What does a positively charged arginine in the middle of a strand ask of an antibody? Hold that question while we meet the two partners. The target is a cadherin-like beta sandwich domain-containing protein, and the binder is an antibody Fv with two chains, VH and VL.

Target sequence: MTDLMVKKPADVLDYDVDFARWLPSPDRLSGATSTIANSTAVVDRTEYTDTNAKVWVSGGALGETATVTVTVTTQEGRTKQFVFNLKIKECH

Starting design: VH: QVQLQQSGPELVKPGVSVKISCKASGYTFTSRFIYWVKQRPGQGLEWIGWIWPYDGTTKYNEKFKGKATLTADTSSSTASMQLSSLTSEDSAVYFCARSNNNLMAYWGQGTSVTVSS VL: DIVLTQSPASLAVSLGQRATISCRASESLYVGYENNVNWYQQKPGQPPKLLIYRASNLQSGIPARFSGSGSRTDFTLTINPVEADDVATYYCQQDLGSPITFGSGTKLEIK

Co-folded model of the target and the binder:
């Protein structure tokens, strides 16, 4: 099962994706971008370190399940995607 | 209607510091990033950094580390940039901009800083 | 840093004609099936205004006579037809790699 995360409509939350196990030394991330499908939620920012990408997500309407795709590139020319689902709900 | 209202022009001497403010309205201040951009006369645009007002997290262009300091005051919905140890190279127009979908979609009117000896 | 090279540095176009502005990136911006380049318009004394995002998507409120195209390293902003209100400087910008960088700008004038 693809990872499933949860978010309230009013939250702005960051999601961290670790690529270290996939990266052969000494390669490192050199770019990152993210997209969202199936939801009114939006990506506010995608940032990266040498091994991780972080995606800030805002918005979304109750009952939506967003598909977030994070794509990274590396210094040595590799590309990798990580996909996760984000369920928009009110919870407590 | 998202608005970013910047503080007025600054004429300052070399070696001092200046603080430029960017007051946000029309949205939840803590929910979006604020970017800062420099434009020297007749030159292009340089990204300085961004701040996430929710928790104060920042990222700087390495070129501006030690020169610019970004802060946010959630009680006044104001992002600020302090420029230190001013030189003539710091004479420019400085913009704040708010993110929308990973884009600089809303911009302040700009603040002119003139460093004169 | 990802360098964006714009050409021409300036151009003059008659009203009603087509203007074409180029942006070339020092490395491919095509990642995740998206071209990670945006276009801005800046009139004198004003802040930049977002026109086109992710190479070809028209920003809300921008007239349809603006369009973007291109892929990977070569991108084009097209204005057709050019109107008097389009006198400005145009910048491409990338947000795939850090730091965020802008092109050198292209000044559009009416001849």
């Amino acid at each position: 099962m693809t990872d499933l995360m949860v978010k309230k409509p009013a939250d702005v939350l960051d999601y961290d994706v670790d690529f270290a196990r996939w990266l052969p030394s000494p390669d490192r991330l050199s770019g990152a971008t993210s997209t969202i499908a199936n939801s009114t939620a939006v990506v506010d920012r995608t940032e990266y370190t040498d091994t991780n990408a972080k995606v800030w997500v805002s918005g979304g309407a109750l009952g939506e399940t967003a598909t977030v795709t994070v794509t990274v590139t590396t210094q040595e020319g590799r590309t990798k995607q990580f996909v996760f689902n984000l369920k928009i709900k009110e919870c407590h | 209607q998202v608005q970013l209202q910047q503080s007025g022009p600054e004429l300052v001497k070399p070696g001092v510091s200046v603080k430029i403010s960017c007051k946000a309205s029309g949205y939840t201040f803590t929910s979006r990033f604020i970017y800062w951009v420099k434009q020297r006369p007749g030159q292009g645009l340089e990204w300085i950094g961004w701040i996430w007002p929710y928790d104060g997290t920042t990222k700087y262009n390495e070129k501006f580390k030690g020169k610019a300091t970004l802060t946010a005051d959630t009680s006044s919905s104001t992002a600020s940039m302090q420029l230190s140890s001013l030189t003539s190279e710091d004479s420019a127009v400085y913009f704040c901009a708010r993110s929308n979908n990973n884009l600089m979609a809303y911009w302040g009117q700009g603040t002119s800083v003139t460093v004169s000896s | 840093d990802i360098v964006l090279t714009q050409s021409p540095a300036s151009l003059a176009v008659s009203l009603g004609q087509r203007a074409t502005i180029s942006c070339r990136a020092s490395e491919s911006l095509y990642v995740g099936y998206e071209n990670n380049v945006n276009w801005y318009q800046q009139k004198p004394g004003q802040p930049p205004k977002l026109l086109i995002y992710r190479a070809s998507n028209l920003q809300s409120g921008i007239p349809a006579r603006f369009s973007g195209s291109g892929s990977r390293t070569d991108f084009t902003l097209t204005i057709n037809p050019v109107e008097a209100d389009d006198v400005a400087t145009y910048y491409c910008q990338q947000d795939l790699g850090s730091p965020i960088t802008f092109g050198s700008g292209t000044k559009l004038e009416i001849k």

Numbering runs straight along each chain as shown. The arginine is the target's R45, flanked by D44 and E47, so the site mixes charges within a few residues. In the starting design, VL D95 forms a salt bridge with R45, while VH F33, Y35 and W50 lay aromatic rings against it. VH R32 pairs with D44 and VH K59 with E47. At the edges, VH W52 reaches V12 and W56, and VL L96 covers G31, A32 and T33.

Everything here, poses and outcomes alike, is computed from predicted structures judged at the interface; nothing is measured.

## Trial 1: VH W52Y + S99T

Give me a call on VH W52Y + S99T, in CDR-H2 and CDR-H3: keep, cut, or indifferent?

Prediction: Indifferent; binding is about flat, and the best design so far stays as it is. W52 rests on the target's V12 and W56, and Y52 holds only W56. Position 99 grazes D44 before and after. Nearby, VH N102 loses a backbone bond to V43. Perhaps tyrosine, still aromatic, keeps enough of the contact with W56.

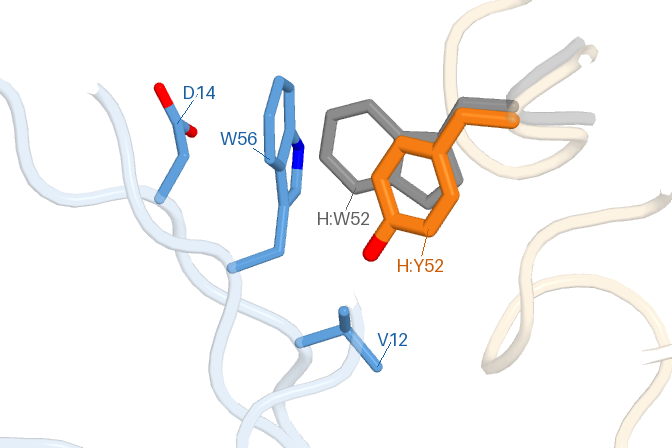
VH W52Y near the target's V12, D14 and W56, with the old side chain gray, the new one orange and the target blue. Here and below, any dashes link polar atoms that lie close in one sampled model; the text counts only contacts that most of the models share.

## Trial 2: VL D95R + S98T

Does VL D95R + S98T, both in CDR-L3, weaken or strengthen binding to the target?

Prediction: Weakens, by a large margin; neither swap is kept. D95 has its salt bridge with R45, and the backbone of S98 bonds to Y48. The variant yields no pose firm enough to read. A likely reason is charge: R95 would set positive against positive at R45. The pair is untested apart, so S98T may share the blame.

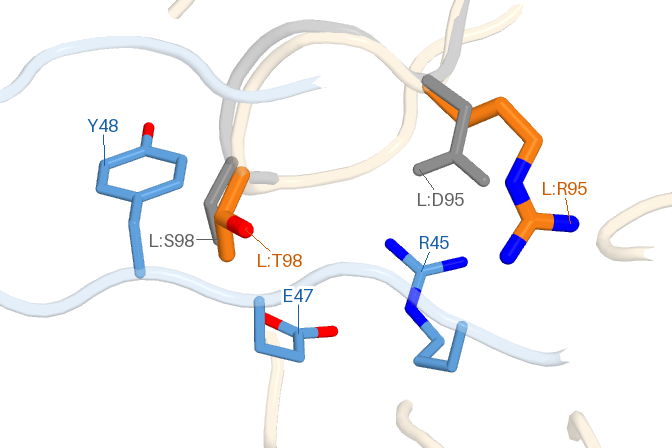
VL D95R + S98T laid onto the earlier design's pose, with the target's R45, E47 and Y48.

## Trial 3: VH R32L + K59R

We are deciding which designs to keep, so should VH R32L + K59R, in CDR-H1 and CDR-H2, bind worse than the best design so far?

Prediction: Yes, far worse, and the best design so far stands. R32 pairs with D44, and K59 with E47. The new arrangement can't be trusted in detail. Leucine carries no charge to offer D44, whereas R59 keeps its positive charge, so R32L looks the likelier culprit, though the trial doesn't separate them.

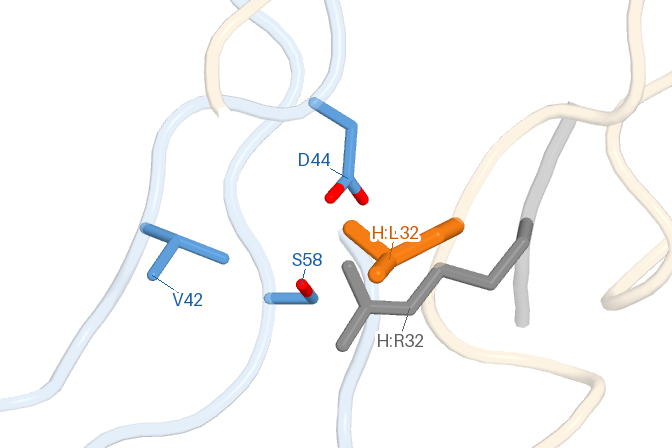
VH R32L near the target's V42, D44 and S58.

## Trial 4: VL D95N + S98E

What happens to binding when VL D95 becomes asparagine and S98 becomes glutamate?

Prediction: It likely goes down, and far down; both swaps are dropped. Again the starting contacts are D95's salt bridge with R45 and S98's backbone bond to Y48, and again the model gives no dependable pose. Asparagine is polar but uncharged, so it can't replace that salt bridge. S98E adds a negative charge next door, with an effect we can't isolate.

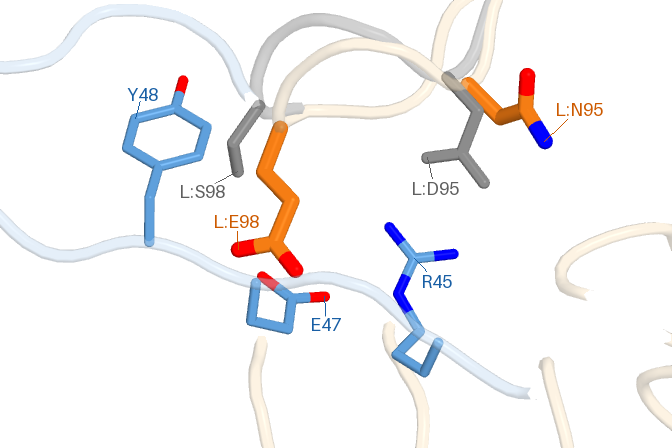
VL S98E + D95N laid onto the earlier design's pose, with the target's R45, E47 and Y48.

## Trial 5: VH F33P + VL D95N

Predict the consequence of VH F33P, in CDR-H1, together with VL D95N for target engagement.

Prediction: Probably much weaker engagement; the best design so far is unchanged. F33 lies against D44, R45 and W56, and D95 holds R45 from the other chain. Proline has no aromatic ring and asparagine has no charge, so R45 may lose support from both sides. With the pose uncertain, that remains an inference, and the shares can't be divided.

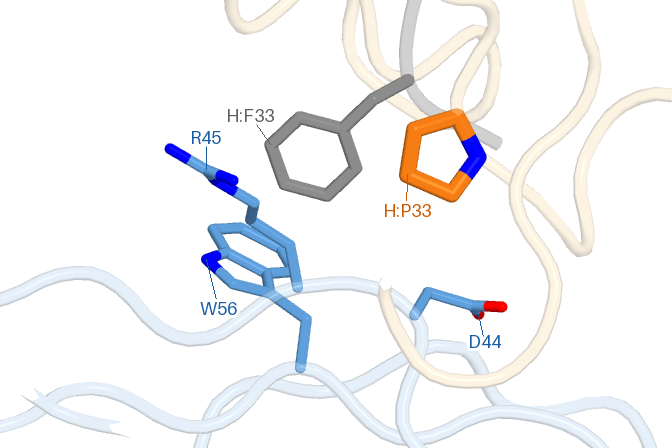
VH F33P near the target's D44, R45 and W56.

## Trial 6: VH S31N + VL N35S

Rate VH S31N + VL N35S, in CDR-H1 and CDR-L1, as a modification to the binder's binding.

Prediction: Beneficial, most likely; both swaps are carried forward. S31 only brushes V12 and D44. N31 sits against S58 and bonds to it through its backbone. VL position 35 has no steady target contact in either version. The visible gain is therefore at VH 31, where the larger polar side chain may fill space better, but the pair is never split.

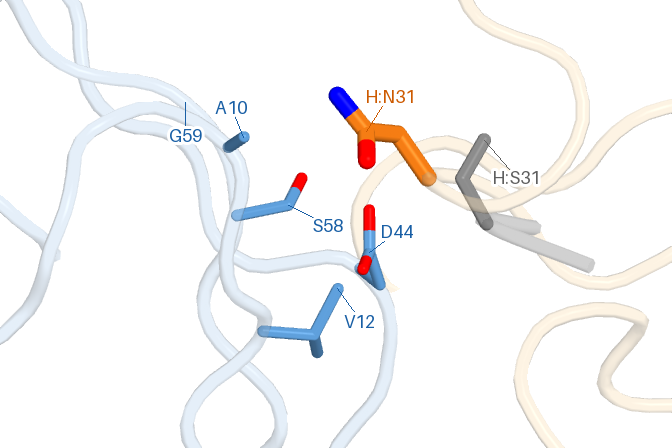
VH S31N near the target's A10, V12, D44, S58 and G59.

## Trial 7: VH W52E + VL G32N

Give me a call on VH W52E + VL G32N, in CDR-H2 and CDR-L1: keep, cut, or indifferent?

Prediction: Cut; binding worsens greatly. In the best design so far, W52 covers V12, D14 and W56, while the backbone of G32 bonds to T73. No reliable pose emerges for the variant. Glutamate would put a negative charge near D14 and beside greasy V12, a plausible problem. G32N could contribute too.

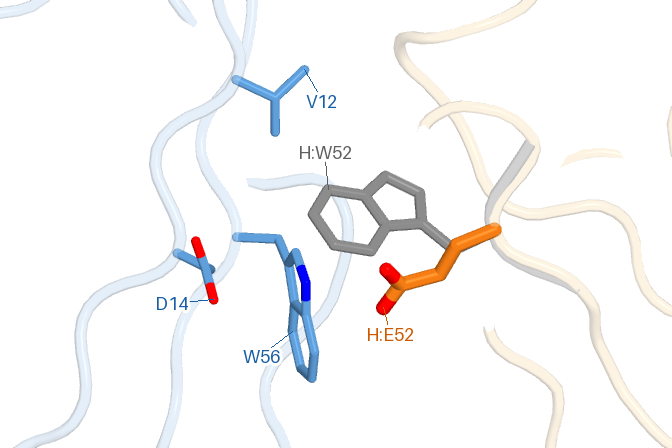
VH W52E laid onto the earlier design's pose, with the target's V12, D14 and W56.

## Trial 8: VH F33Y + VL L96S

Does VH F33Y + VL L96S, in CDR-H1 and CDR-L3, weaken or strengthen binding?

Prediction: Weakens, and heavily; neither swap stays. F33 touches D44, R45 and W56. L96 covers G31 and bonds to Y48 through its backbone. Tyrosine keeps the ring and adds a polar hydroxyl; serine gives up leucine's greasy bulk. Either could hurt, and without a credible pose the contacts can't tell us which does.

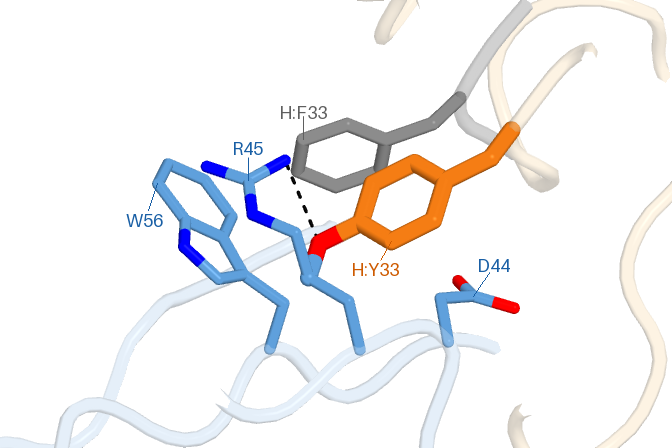
VH F33Y near the target's D44, R45 and W56.

## Trial 9: VH N31Q + R32M

Should VH N31Q + R32M, neighbors in CDR-H1, bind worse than the best design so far?

Prediction: Yes, far worse, so N31 and R32 remain. N31 has its place on S58, and R32 pairs with D44 while also bonding to S58. The variant's contacts are too uncertain to read. Methionine, like leucine in the earlier R32 swap, lacks the charge for D44. N31Q is a gentler change, but it isn't cleared.

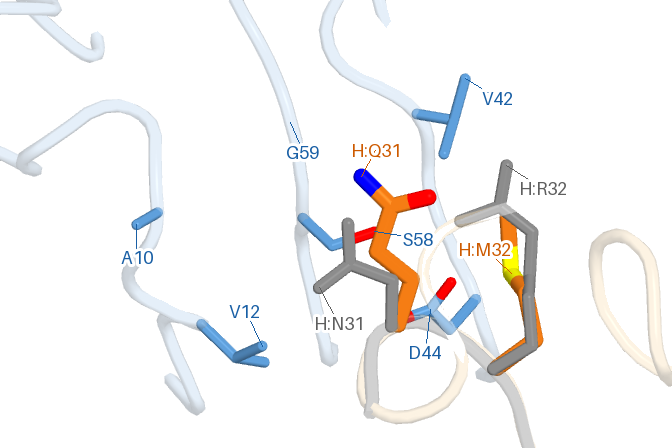
VH N31Q + R32M laid onto the earlier design's pose, with the target's A10, V12, V42, D44, S58 and G59.

## Trial 10: VL V31I + L96F

What happens to binding with VL V31I + L96F, in CDR-L1 and CDR-L3?

Prediction: It likely goes down, by a lot; both swaps are set aside. This time the pose is readable. I31 stays on G31 and T33, trading A32 for T73. F96 merely grazes S30, G31 and Y48, losing L96's firm contact with G31 and its backbone bond to Y48. Phenylalanine may be too bulky for this spot.

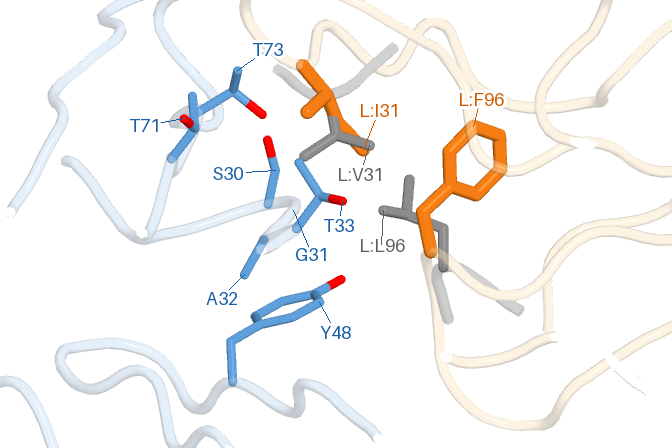
VL V31I + L96F near the target's S30, G31, A32, T33, Y48, T71 and T73.

## Trial 11: VH W52L + VL Y30D

Predict the consequence of VH W52L + VL Y30D, in CDR-H2 and CDR-L1, for target engagement.

Prediction: Probably stronger engagement; both swaps join the best design so far. L52 keeps V12 but gives up D14 and W56. VL position 30 skims T73 either way. VH Y54 now rests on D11, while R32 loses its bond to S58. Leucine still suits greasy V12, yet these mixed contacts don't fully explain the gain.

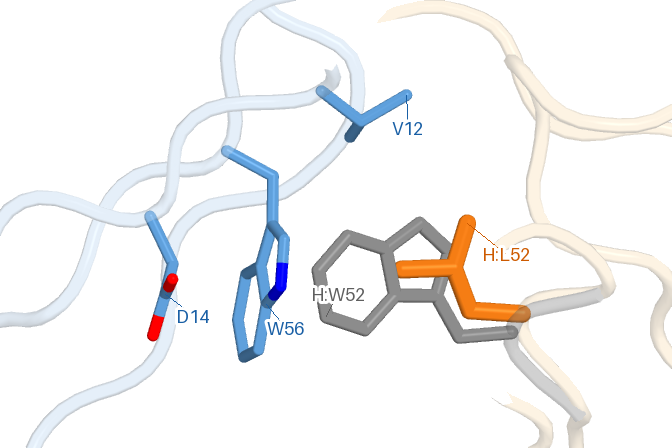
VH W52L near the target's V12, D14 and W56.

## Trial 12: VH S99F + VL G32E

Rate VH S99F + VL G32E, in CDR-H3 and CDR-L1, as a modification to the binder's binding.

Prediction: Harmful, most likely, and severely so; neither is kept. S99's side chain bonds to the backbone of D44; F99 instead lies on D44 and R45. E32 swaps G32's backbone bond to T73 for one to Q81. VH N101 also loses its hold on S34 and V43. Bulky F99 may disturb its neighbors, though the trial can't separate that from G32E.

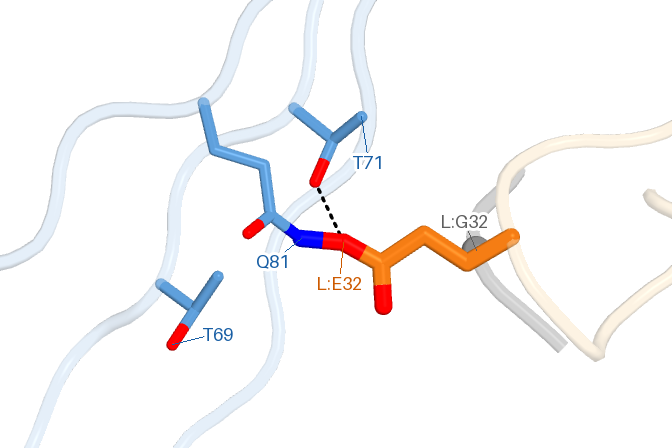
VL G32E near the target's T69, T71 and Q81, with the old binder laid onto the new pose.

## Trial 13: VH N100L + VL I100L

Give me a call on VH N100L + VL I100L, in CDR-H3 and CDR-L3: keep, cut, or indifferent?

Prediction: Cut; binding worsens plainly. N100 hardly meets D44, whereas L100 rests on V42 and D44. VL I100 lightly touches R45, and its replacement has no steady contact. VH S99 loses its bond to D44's backbone, while R32 regains one to S58. Perhaps the added greasy contact doesn't repay the lost polar one.

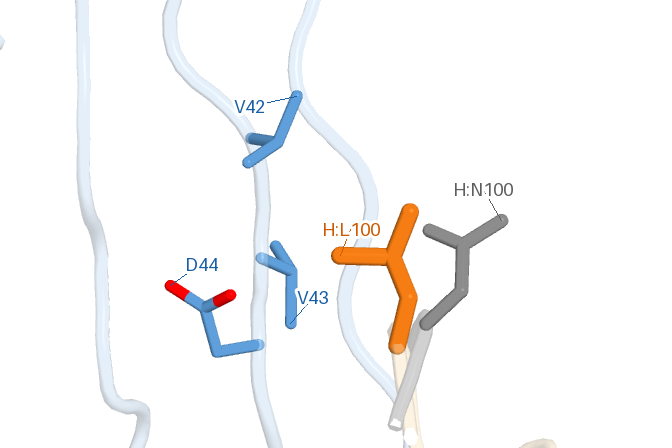
VH N100L near the target's V42, V43 and D44.

## Trial 14: VH F33N + N102S

Does VH F33N + N102S, in CDR-H1 and CDR-H3, weaken or strengthen binding?

Prediction: Weakens, by a wide margin; F33 and N102 stay. F33 covers D44, R45 and W56. N102 lies on R45, bonds backbone to backbone with D44, and reaches T46's backbone with its side chain. The variant's pose is unreliable. Asparagine lacks F33's ring, a likely loss, but N102S is tangled up in the result.

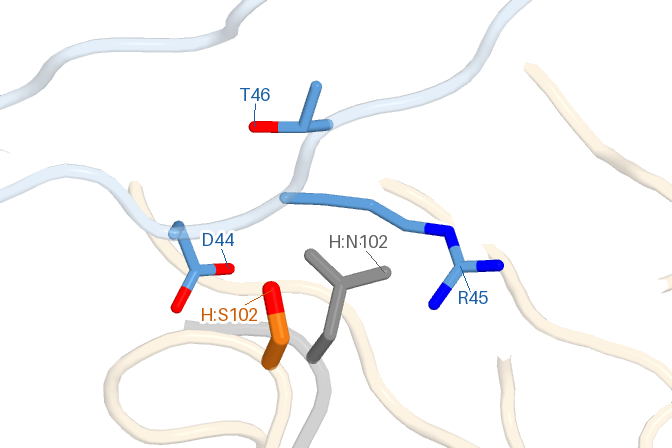
VH N102S laid onto the earlier design's pose, with the target's D44, R45 and T46.

## Trial 15: VH W50Y + K59S

Should VH W50Y + K59S, both in CDR-H2, bind worse than the best design so far?

Prediction: Yes, far worse, and both swaps are rejected. W50 lies on R45 and E47 and also bonds to E47; K59 pairs with E47 by charge. No trustworthy pose replaces them. Serine has no charge to answer E47, which may explain part of the fall. How much W50Y adds is unknown.

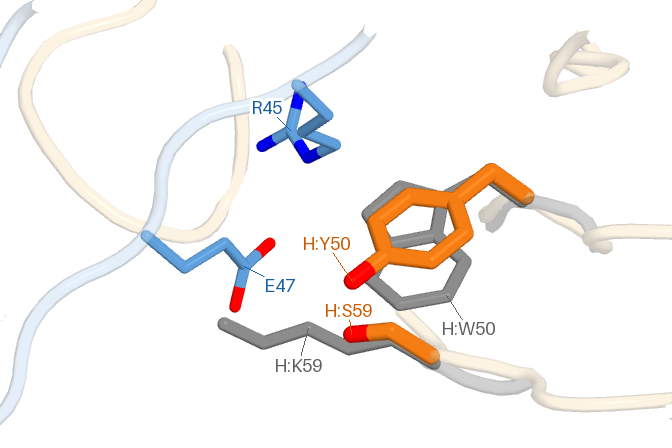
VH W50Y + K59S laid onto the earlier design's pose, with the target's R45 and E47.

## Trial 16: VH L52W + N102S

What happens to binding when VH L52 returns to tryptophan and N102 becomes serine?

Prediction: It likely goes down, again by a lot; the best design so far is unchanged. W52 recovers W56 and keeps V12. S102 retains its backbone bond to D44 but loses R45 and T46. Y54 leaves D11, and N101 loses S34 and V43. Serine's shorter side chain may cost the T46 bond, but the two swaps remain unseparated.

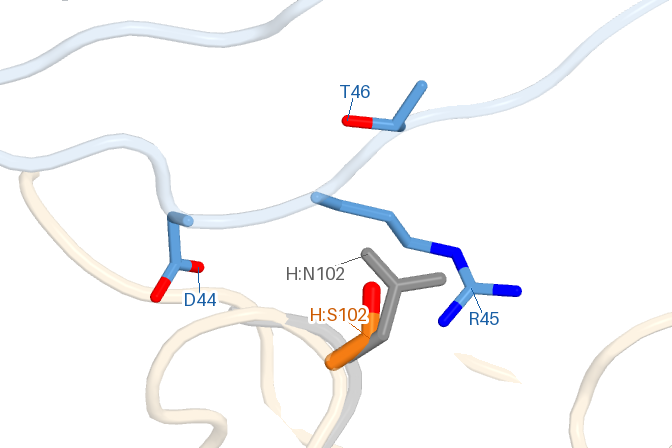
VH N102S near the target's D44, R45 and T46.

So which design stands at the end? It is the starting design plus VH S31N + W52L and VL Y30D + N35S, predicted to be far better than where we began.

Final design: VH: QVQLQQSGPELVKPGVSVKISCKASGYTFTNRFIYWVKQRPGQGLEWIGWILPYDGTTKYNEKFKGKATLTADTSSSTASMQLSSLTSEDSAVYFCARSNNNLMAYWGQGTSVTVSS VL: DIVLTQSPASLAVSLGQRATISCRASESLDVGYESNVNWYQQKPGQPPKLLIYRASNLQSGIPARFSGSGSRTDFTLTINPVEADDVATYYCQQDLGSPITFGSGTKLEIK

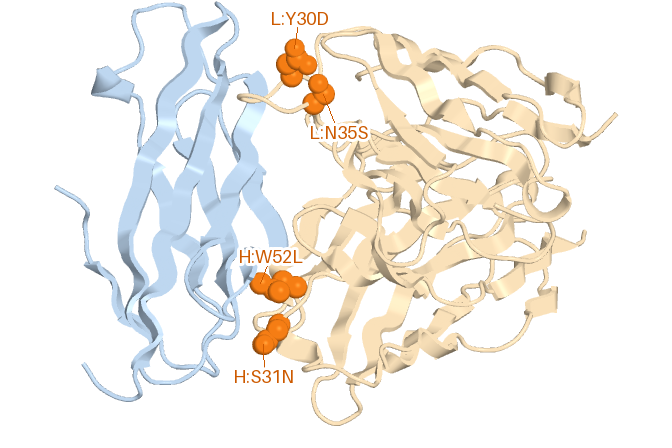
The whole final complex, with the target pale blue, the binder pale orange and the side chains that differ from the start shown as orange spheres.

What, then, does this target want from a binder? The predictions favor answering its charges. Keep a positive side chain at VH 32 for D44 and at VH 59 for E47, and a negative one at VL 95 for R45. Every swap that removes one of these charges fares far worse, though always in company; even K59R falls alongside R32L.

Around R45, they favor aromatic F33 and W50 on VH, with N102 beside them. Proline, tyrosine and asparagine at 33 all come in losing pairs, as does serine at 102. On VL, leucine at 96 looks better than serine or phenylalanine, and glycine at 32 better than asparagine or glutamate, with the same caution about partners.

At VH 52, near V12, an uncharged, largely greasy side chain seems safest: leucine appears in a winning pair, tyrosine in a neutral one, glutamate in a losing one. Asparagine at VH 31 suits the area around S58. In CDR-H3, be wary of bulk at 99 and greasy leucine at 100, since both accompany losses of polar contacts. The individual share of most swaps remains open.